Designing a minibinder against a bacterial response regulator

Target, a bacterial response regulator (possibly one domain of it): MAKPKPVSMLIIDDNENFLKTISAYLVEHHAGEIHVLGTARSGREGINLAIQLRPQVVLLDLKMPEMHGFDVIPLLRQALPEIRIVTTTLLPLEVFEQSGEIYRQANASAGADAFIPKHNLTIDLVPAILELVESTPGRSSHE

Starting binder, 63 residues: MTRPEVLVEALGEIRDLKRSNPGISNRTLQILKAFVFEAIDSDDSNEEVRARFRRLKAELRAQ

This is the structural model for those sequences.
């Protein structure tokens, strides 16, 4: 049986060091599961690249200059109705422990398919992507 | 080394720690990962980031 093709992905985050770190991590540890098609440093650039590259999944940072991630979600959905959107943000660990459910609910209400704080990306991101792409309606909150 | 290379190295060390110590608490792993992602834009040098990460790892294991 041929292996499934890797899931195509775009990463949108204004922080160049984050883009390089997570891309290198995915290449080193998950190349058989994820193929990063590109990275974008703004919401506008991200929308344009998503239209060009048509990724299956976007990892979208919430806090960006000029355009908050919540403002990006509806534009991505309009341009690519089938796209899966995983949002992320840097949260202090104490804030996540106290308010993580609130963040999860806010991101779902904004139209994200999953929310994963940055400190959980190395454990939770790939499983969430694989679950979302299999078209199972469901929550990625198992972890 | 670049900052991303330092941080990827640290993430690998966390994975290795989990594999070599399956009973390690999820709390310890989360603290180490939070350090890595908070260090993305740290004013410390890359050498200082590496040293602080390894000190933190050692301190958490001693608890």
């Amino acid at each position: 049986m041929a292996k499934p093709k890797p899931v195509s992905m775009l990463i949108i985050d204004d922080n160049e060091n984050f883009l390089k770190t997570i891309s290198a991590y995915l290449v080193e540890h998950h190349a058989g599961e994820i193929h990063v098609l590109g990275t974008a440093r703004s919401g506008r650039e991200g929308i344009n690249l998503a239209i060009q590259l048509r990724p299956q999944v976007v990892l979208l940072d919430l806090k960006m200059p000029e355009m908050h991630g919540f403002d990006v979600i509806p534009l991505l959905r309009q341009a690519l109705p089938e796209i899966r959107i995983v949002t992320t943000t840097l949260l202090p660990l104490e804030v996540f422990e106290q308010s993580g459910e609130i963040y999860r609910q806010a991101n779902a209400s904004a139209g994200a398919d999953a929310f994963i704080p940055k400190h959980n990306l190395t454990i939770d991101l790939v499983p969430a992507i694989l679950e979302l792409v299999e078209s199972t309606p469901g929550r990625s909150s198992h972890e | 080394m670049t900052r991303p290379e330092v941080l990827v190295e640290a993430l690998g060390e966390i994975r290795d720690l989990k594999r070599s110590n399956p009973g390690i608490s999820n709390r310890t792993l989360q603290i180490l990962k939070a350090f890595v992602f908070e260090a993305i834009d740290s004013d410390d040098s890359n050498e200082e980031v590496r040293a602080r990460f390894r000190r933190l790892k050692a301190e958490l294991r001693a608890q």

The site is mostly helical. The target offers nonpolar and aromatic side chains (Phe18, Tyr25, Leu90, Leu93, Ile123) among polar and charged ones (Asn15, Asn17, Lys20, Thr21, His29, Glu97, Lys118, His119, Asn120, Thr122). All structures and changes in binding described here are computed predictions, not measurements. Each candidate is made from the current lead and compared with it. The first lead is the starting binder, which has no reliably predicted position on the target.

1. L11R+R27W puts a charge in the binder's helix 1 and replaces one with a large aromatic ring in helix 2. Neither old residue has contacts we can assign. With these edits, the binder is predicted to hold the target less firmly. Its placement stays uncertain, so contacts offer no explanation.

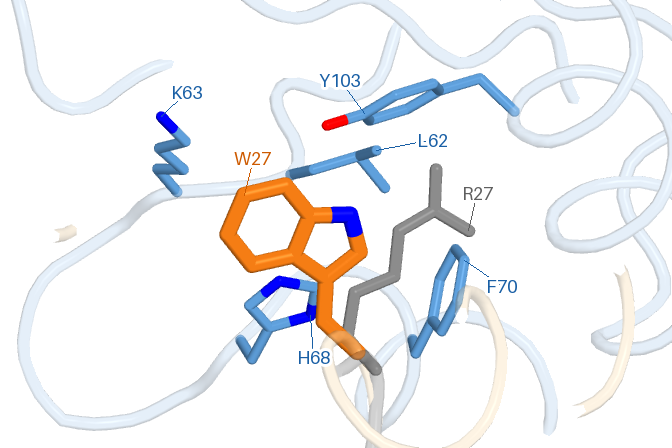
R27W, with the old binder laid onto the new pose: old side chain gray, new one orange, and target residues, including Leu62, His68 and Phe70, blue. Throughout, dashed lines are the polar contacts of just the one model drawn; the description keeps to bonds found in a majority of the models.

2. R3H+P4I+V8I changes the start of helix 1, where the old residues likewise have no known partners, bringing in a histidine and two isoleucines. The computed binding outlook is likely negative. No dependable arrangement emerges to show why, and the edits are dropped.

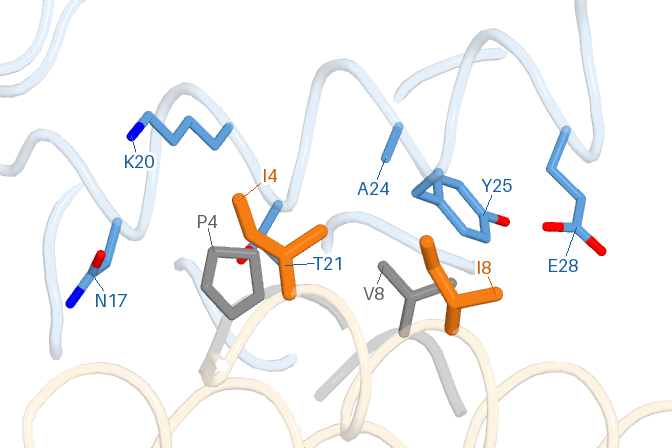
P4I and V8I, with target residues including Lys20, Thr21, Ala24 and Tyr25.

3. F37H exchanges a phenyl ring in helix 2, its contacts undefined, for a smaller, more polar imidazole. What F37H is predicted to do to binding is weaken it. Loss of nonpolar surface is a possible cause, but there is no trustworthy complex to check it against.

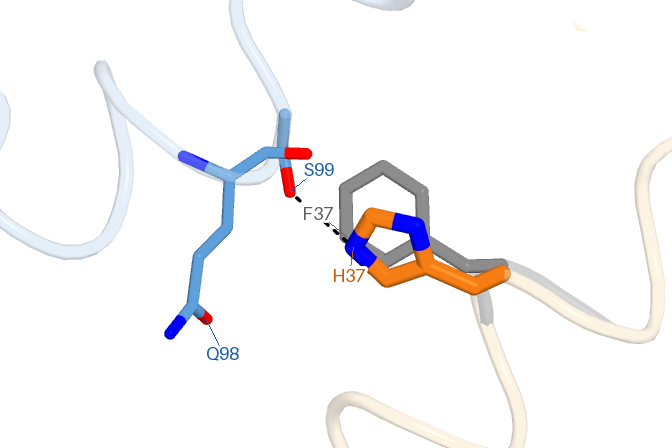
F37H, with the old binder laid onto the new pose beside target Gln98 and Ser99.

4. R15Q+I40A removes a charge from helix 1 and trims a branched side chain in helix 2 to a methyl group. The old contacts are again unknown. With this pair, the modelled binder holds the target more firmly, and it becomes the current lead. It now has a defined position: Gln15 grazes the target's His29, and Ala40 makes a backbone hydrogen bond to the target's Asn17. Perhaps removing isoleucine's bulk lets helix 2 approach, although this candidate alone cannot separate the edits.

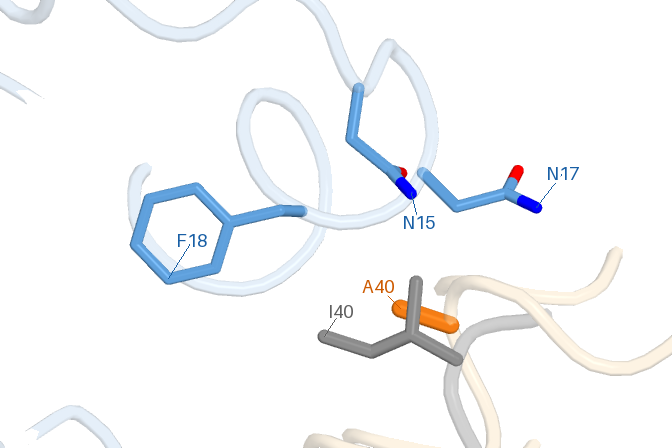
I40A, with target Asn15, Asn17 and Phe18.

5. Q15R restores arginine in helix 1, where glutamine only brushes the target's His29. The predicted binding outlook is likely neutral, and the current lead keeps Gln15. Arginine lies against His29 and hydrogen-bonds to it, yet brings no clear gain. Because this candidate is simply the starting binder plus I40A, it points to position 40 as the source of the previous improvement.

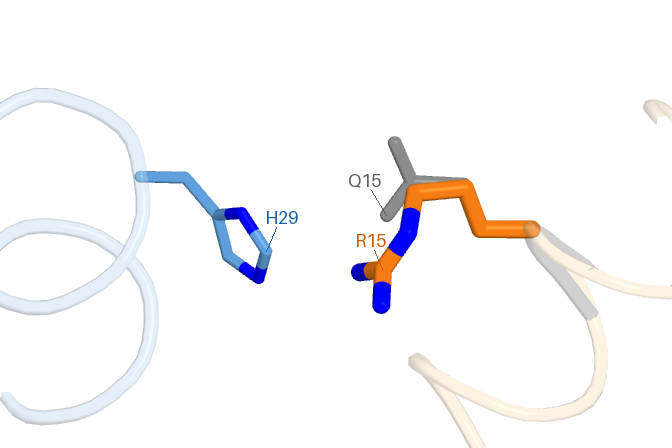
Q15R, with target His29.

6. F37R+E38R places two arginines in helix 2. Phe37 nestles against the target's Phe18, Lys118 and Thr122, while Glu38 rests on its Leu90. The expected effect on binding is to weaken it greatly. The binder can no longer be placed reliably. Losing an aromatic contact and adding positive charge near the target's Lys118 are both plausible causes.

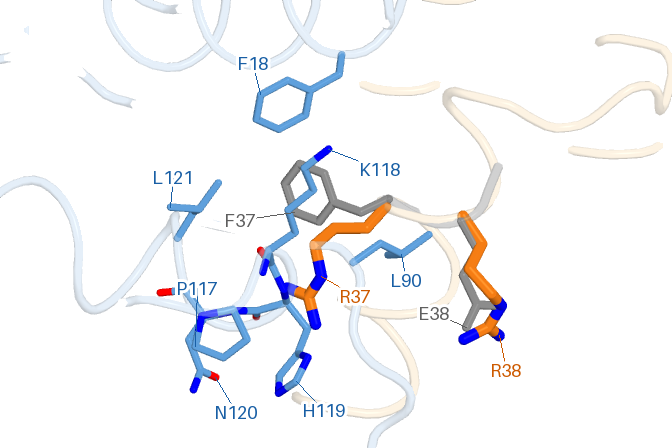
F37R and E38R laid onto the earlier pose, with target residues including Phe18, Leu90 and Lys118.

7. P4N+L7Y+D41T alters both helices. In helix 1, Pro4 meets the target's Asn17, Lys20 and Thr21, and Leu7 also touches Thr21; in helix 2, Asp41 hydrogen-bonds to the target's Asn15. With these edits, the binder is predicted to hold the target far less firmly. No clear binding mode remains. Tyrosine may be too large for leucine's place, but any of the three edits could be responsible.

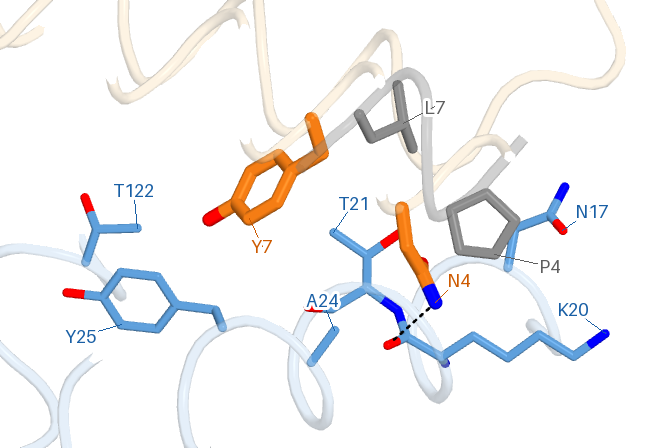
P4N and L7Y, with target residues including Asn17, Lys20, Thr21 and Tyr25.

8. P4R+L11A replaces the proline facing the target's Asn17, Lys20 and Thr21, and shortens the helix 1 leucine that reaches its Thr122. The computed binding outlook is strongly negative, with no dependable new contacts. Arginine may be repelled by the target's Lys20, and alanine probably cannot fill the space leucine leaves.

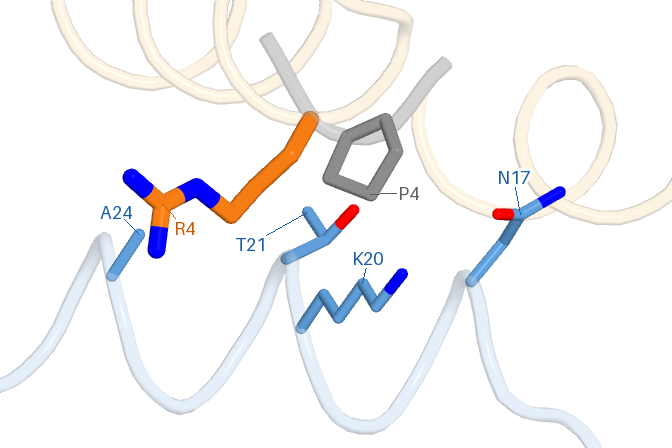
P4R, with target Asn17, Lys20, Thr21 and Ala24.

9. R27Q+E38Q+A40I runs along helix 2, where Arg27 forms a salt bridge with the target's Glu97, Glu38 touches its Leu90, and Ala40 has the backbone hydrogen bond to its Asn17. What these edits do to predicted binding is weaken it sharply. The binder's position becomes uncertain, as in every earlier design carrying Ile40. That fits a crowding problem, though neutral glutamine at position 27 also gives up the salt bridge.

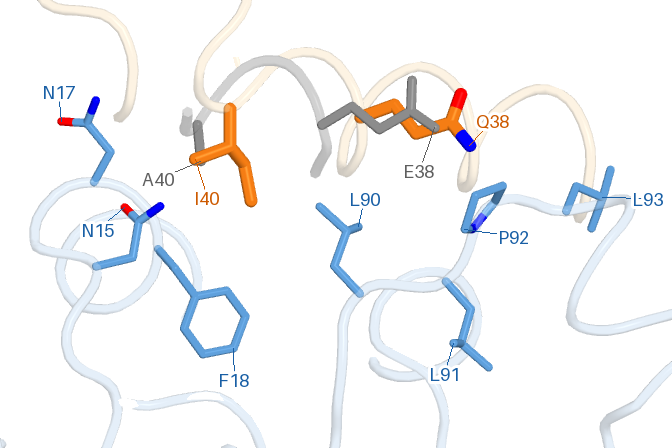
A40I and E38Q, with target residues including Asn17, Phe18 and Leu90.

10. R3L+P4Q changes neighbours at the start of helix 1. Both old residues lie against the target's Asn17, and Pro4 also against its Lys20 and Thr21. With this pair, the binder is expected to hold the target much less firmly. The model finds no convincing fit. Proline's compact, rigid ring may suit this spot better than flexible glutamine, but the leucine could share the blame.

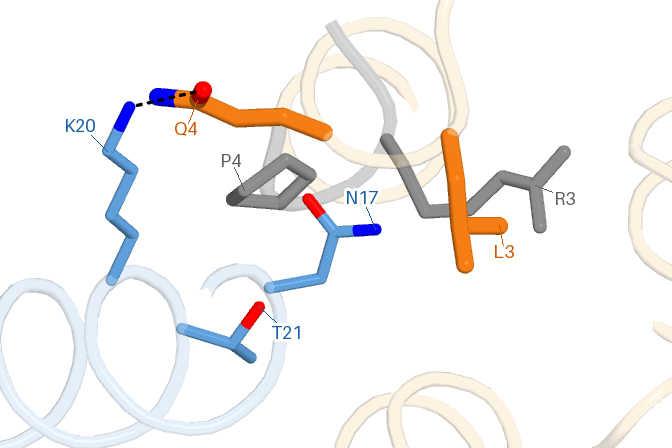
P4Q and R3L, with target Asn17, Lys20 and Thr21.

11. R27K swaps one positive residue for another at helix 2's salt bridge to the target's Glu97. The predicted binding outlook is strongly negative, and the binder loses its defined placement. As a single edit, this shows that charge alone is not enough in the model. Arginine reaches farther, and its flat guanidinium group can make paired hydrogen bonds with a carboxylate, which may be what lysine lacks here.

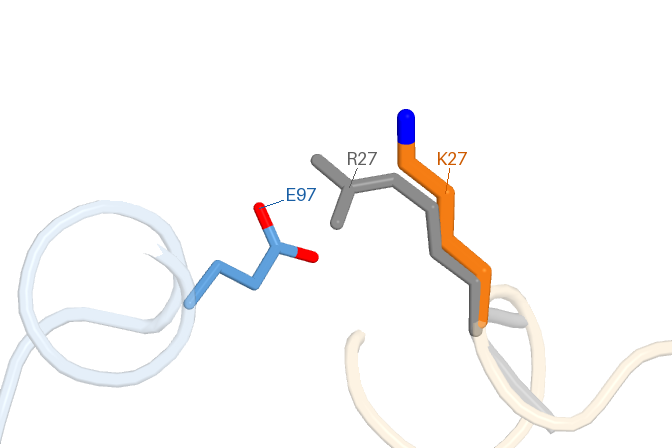
R27K laid onto the earlier pose, with target Glu97.

12. P4V+E38K puts valine where proline meets the target's Asn17, Lys20 and Thr21, and reverses the charge beside its Leu90. The modelled effect on binding is to weaken it. Lys38 still rests on Leu90, whereas Val4 keeps only the Lys20 contact. Reduced packing at position 4 is a likely contributor, although the charge reversal may also cost something.

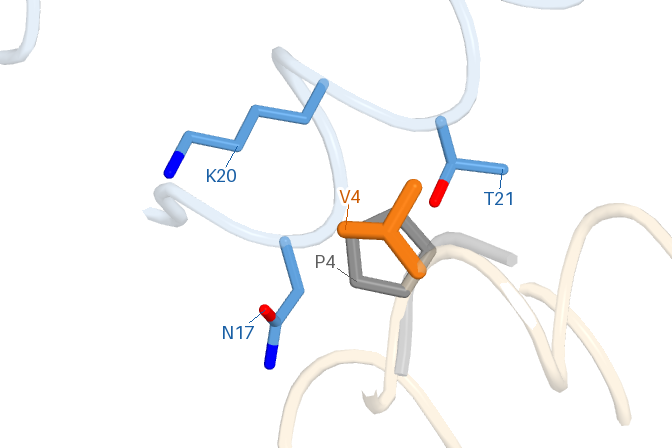
P4V, with target Asn17, Lys20 and Thr21.

13. F37H+A40E+D41F reworks a patch of helix 2. Phe37 contacts the target's Phe18, Lys118 and Thr122, while Ala40 and Asp41 hydrogen-bond to its Asn17 and Asn15 respectively. With these edits, the predicted hold on the target is far weaker, and new contacts cannot be trusted. F37H was already unfavorable alone in the starting binder, and larger residues at 40 and 41 may add crowding.

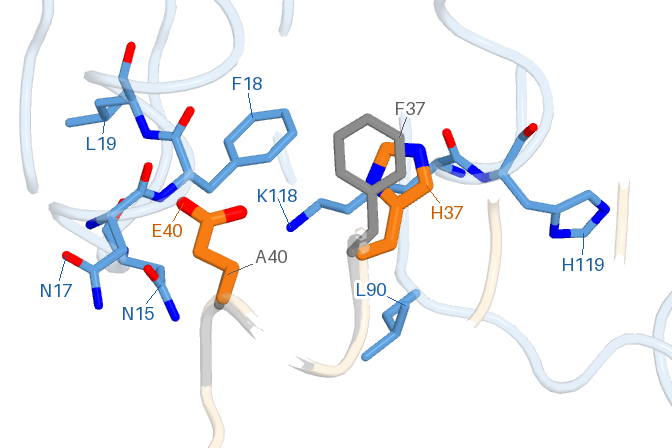
F37H and A40E laid onto the earlier pose, with target residues including Asn17, Phe18 and Lys118.

14. P4N+Q15K edits helix 1 at the proline against the target's Asn17, Lys20 and Thr21, and at the glutamine skimming its His29. The computed binding outlook is strongly negative, with no settled position for the binder. Since position 15 accepts both glutamine and arginine, suspicion falls on losing proline, though lysine is not tested alone.

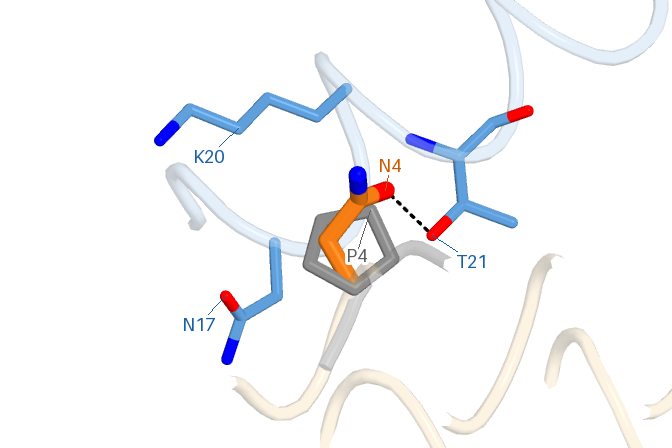
P4N, with target Asn17, Lys20 and Thr21.

15. L7E+Q30N+I31V introduces a charge where Leu7 touches the target's Thr21, and shortens two helix 2 residues that lean on its Leu93. Gln30 also hydrogen-bonds to the target's Asn120. What this set is expected to do to binding is weaken it severely. The complex becomes ill-defined. Partly burying glutamate could be costly, and the shorter side chains may fail to reach their partners.

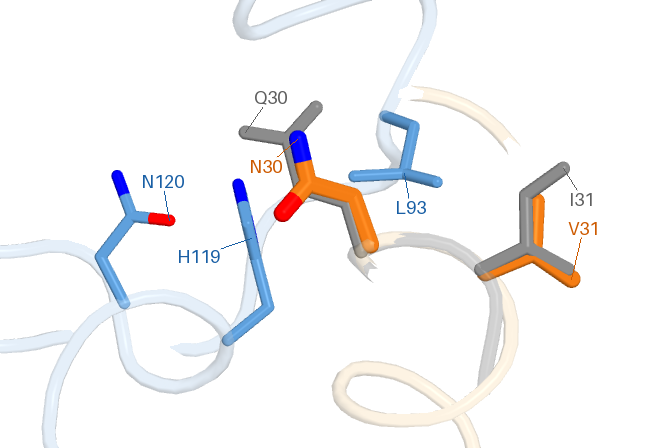
Q30N and I31V, with target Leu93, His119 and Asn120.

16. P4S+R27L+E38V replaces the proline beside the target's Asn17, Lys20 and Thr21, the arginine paired with its Glu97, and the glutamate on its Leu90. With these edits, the modelled binder holds the target far less firmly and has no reliable orientation. Leucine cannot form the salt bridge, a plausible cause given R27K, but the other edits may contribute.

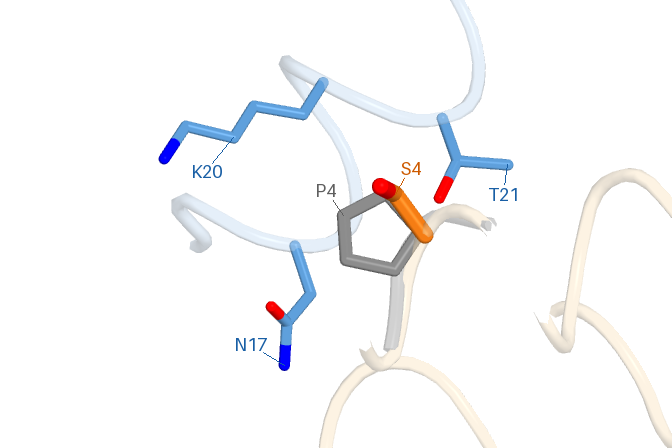
P4S laid onto the earlier pose, with target Asn17, Lys20 and Thr21.

17. Q15R+A40T+D41T changes the glutamine grazing the target's His29 and the two helix 2 residues hydrogen-bonded to its Asn17 and Asn15. The predicted binding outlook is strongly positive, and this becomes the current lead. Arg15 again rests on His29 and hydrogen-bonds to it. Thr40 makes backbone hydrogen bonds to the target's Asn15 and Asn17 and fits against its Asn17 and Phe18, while Thr41 only brushes its Asn15 and Leu90. Elsewhere, the target's Leu93 gains contact with Arg27 but loses Ile31 and Ala34, and binder Lys33 eases off the target's His119. Q15R was neutral alone, so the threonines are the likelier source. Thr40 may fill space that alanine leaves empty while being smaller and more polar than isoleucine, though its effect is not isolated.

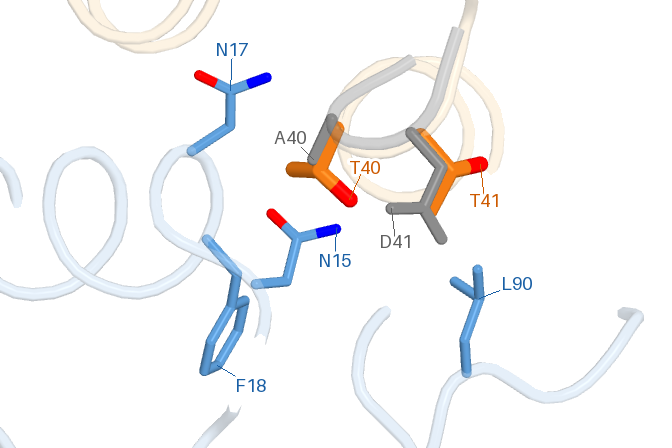
A40T and D41T, with target Asn15, Asn17, Phe18 and Leu90.

18. K33S puts a small, neutral side chain in helix 2, where lysine makes only glancing contact with the target's His119, Thr122 and Ile123. What K33S does to predicted binding is strengthen it, and the edit is kept. Ser33 and Gln30 now sit against the target's His119, binder Leu29 meets its Ile123, and Leu7 packs against its Thr21, while Arg27 leaves its Leu93. Removing the long, charged chain probably lets the surfaces settle closer together.

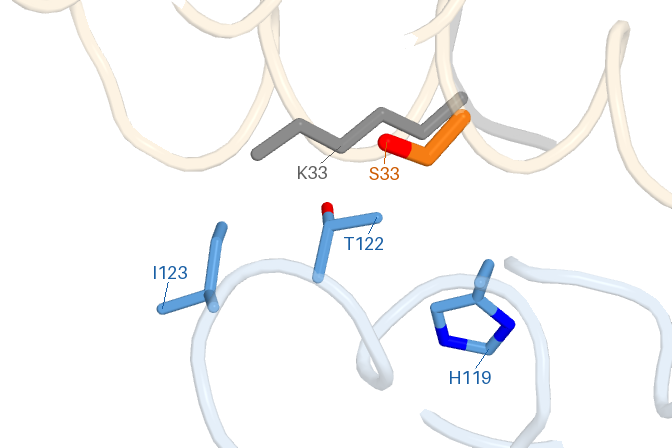
K33S, with target His119, Thr122 and Ile123.

The best design overall is candidate 18: MTRPEVLVEALGEIRDLKRSNPGISNRTLQILSAFVFEATTSDDSNEEVRARFRRLKAELRAQ

It differs from the start by K33S+I40T+D41T, position 15 having returned to arginine. It is predicted to bind far better than the starting binder, with a confidently modelled interface.

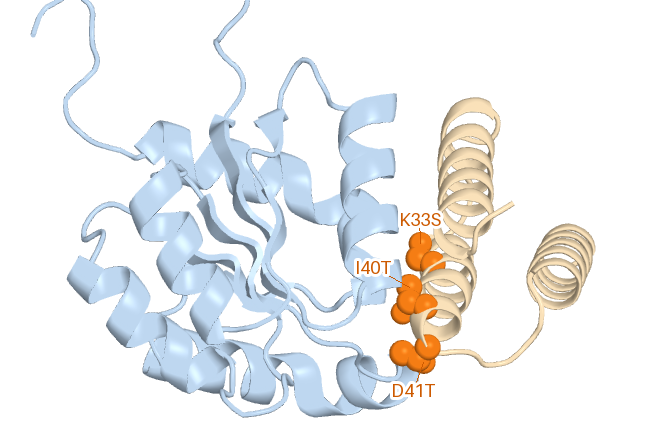
The whole final complex, target pale blue and binder pale orange, with side chains that differ from the start as orange spheres.

On the binder's helix 2, the predictions favor arginine at 27 for the target's Glu97, a small residue such as serine at 33 against its His119, and phenylalanine at 37 against its Phe18, Lys118 and Thr122. Position 40, facing the target's Asn17 and Phe18, suits a compact side chain, with the best result coming from threonines at both 40 and 41. Gln30 supplies a hydrogen bond to the target's Asn120, and Leu29 and Ala34 add nonpolar packing.

On helix 1, they favor keeping Pro4 against the target's Asn17 and Lys20, with nonpolar Leu7, Val8 and Leu11 covering its Thr21, Ala24, Tyr25 and Thr122, although this evidence comes only from contacts and combined edits. Position 15 accepts arginine or glutamine. The predictions argue most directly against lysine at 27 or 33, histidine at 37 and isoleucine at 40, and more tentatively against replacing Pro4, shortening Gln30 or putting charges where nonpolar side chains meet the target.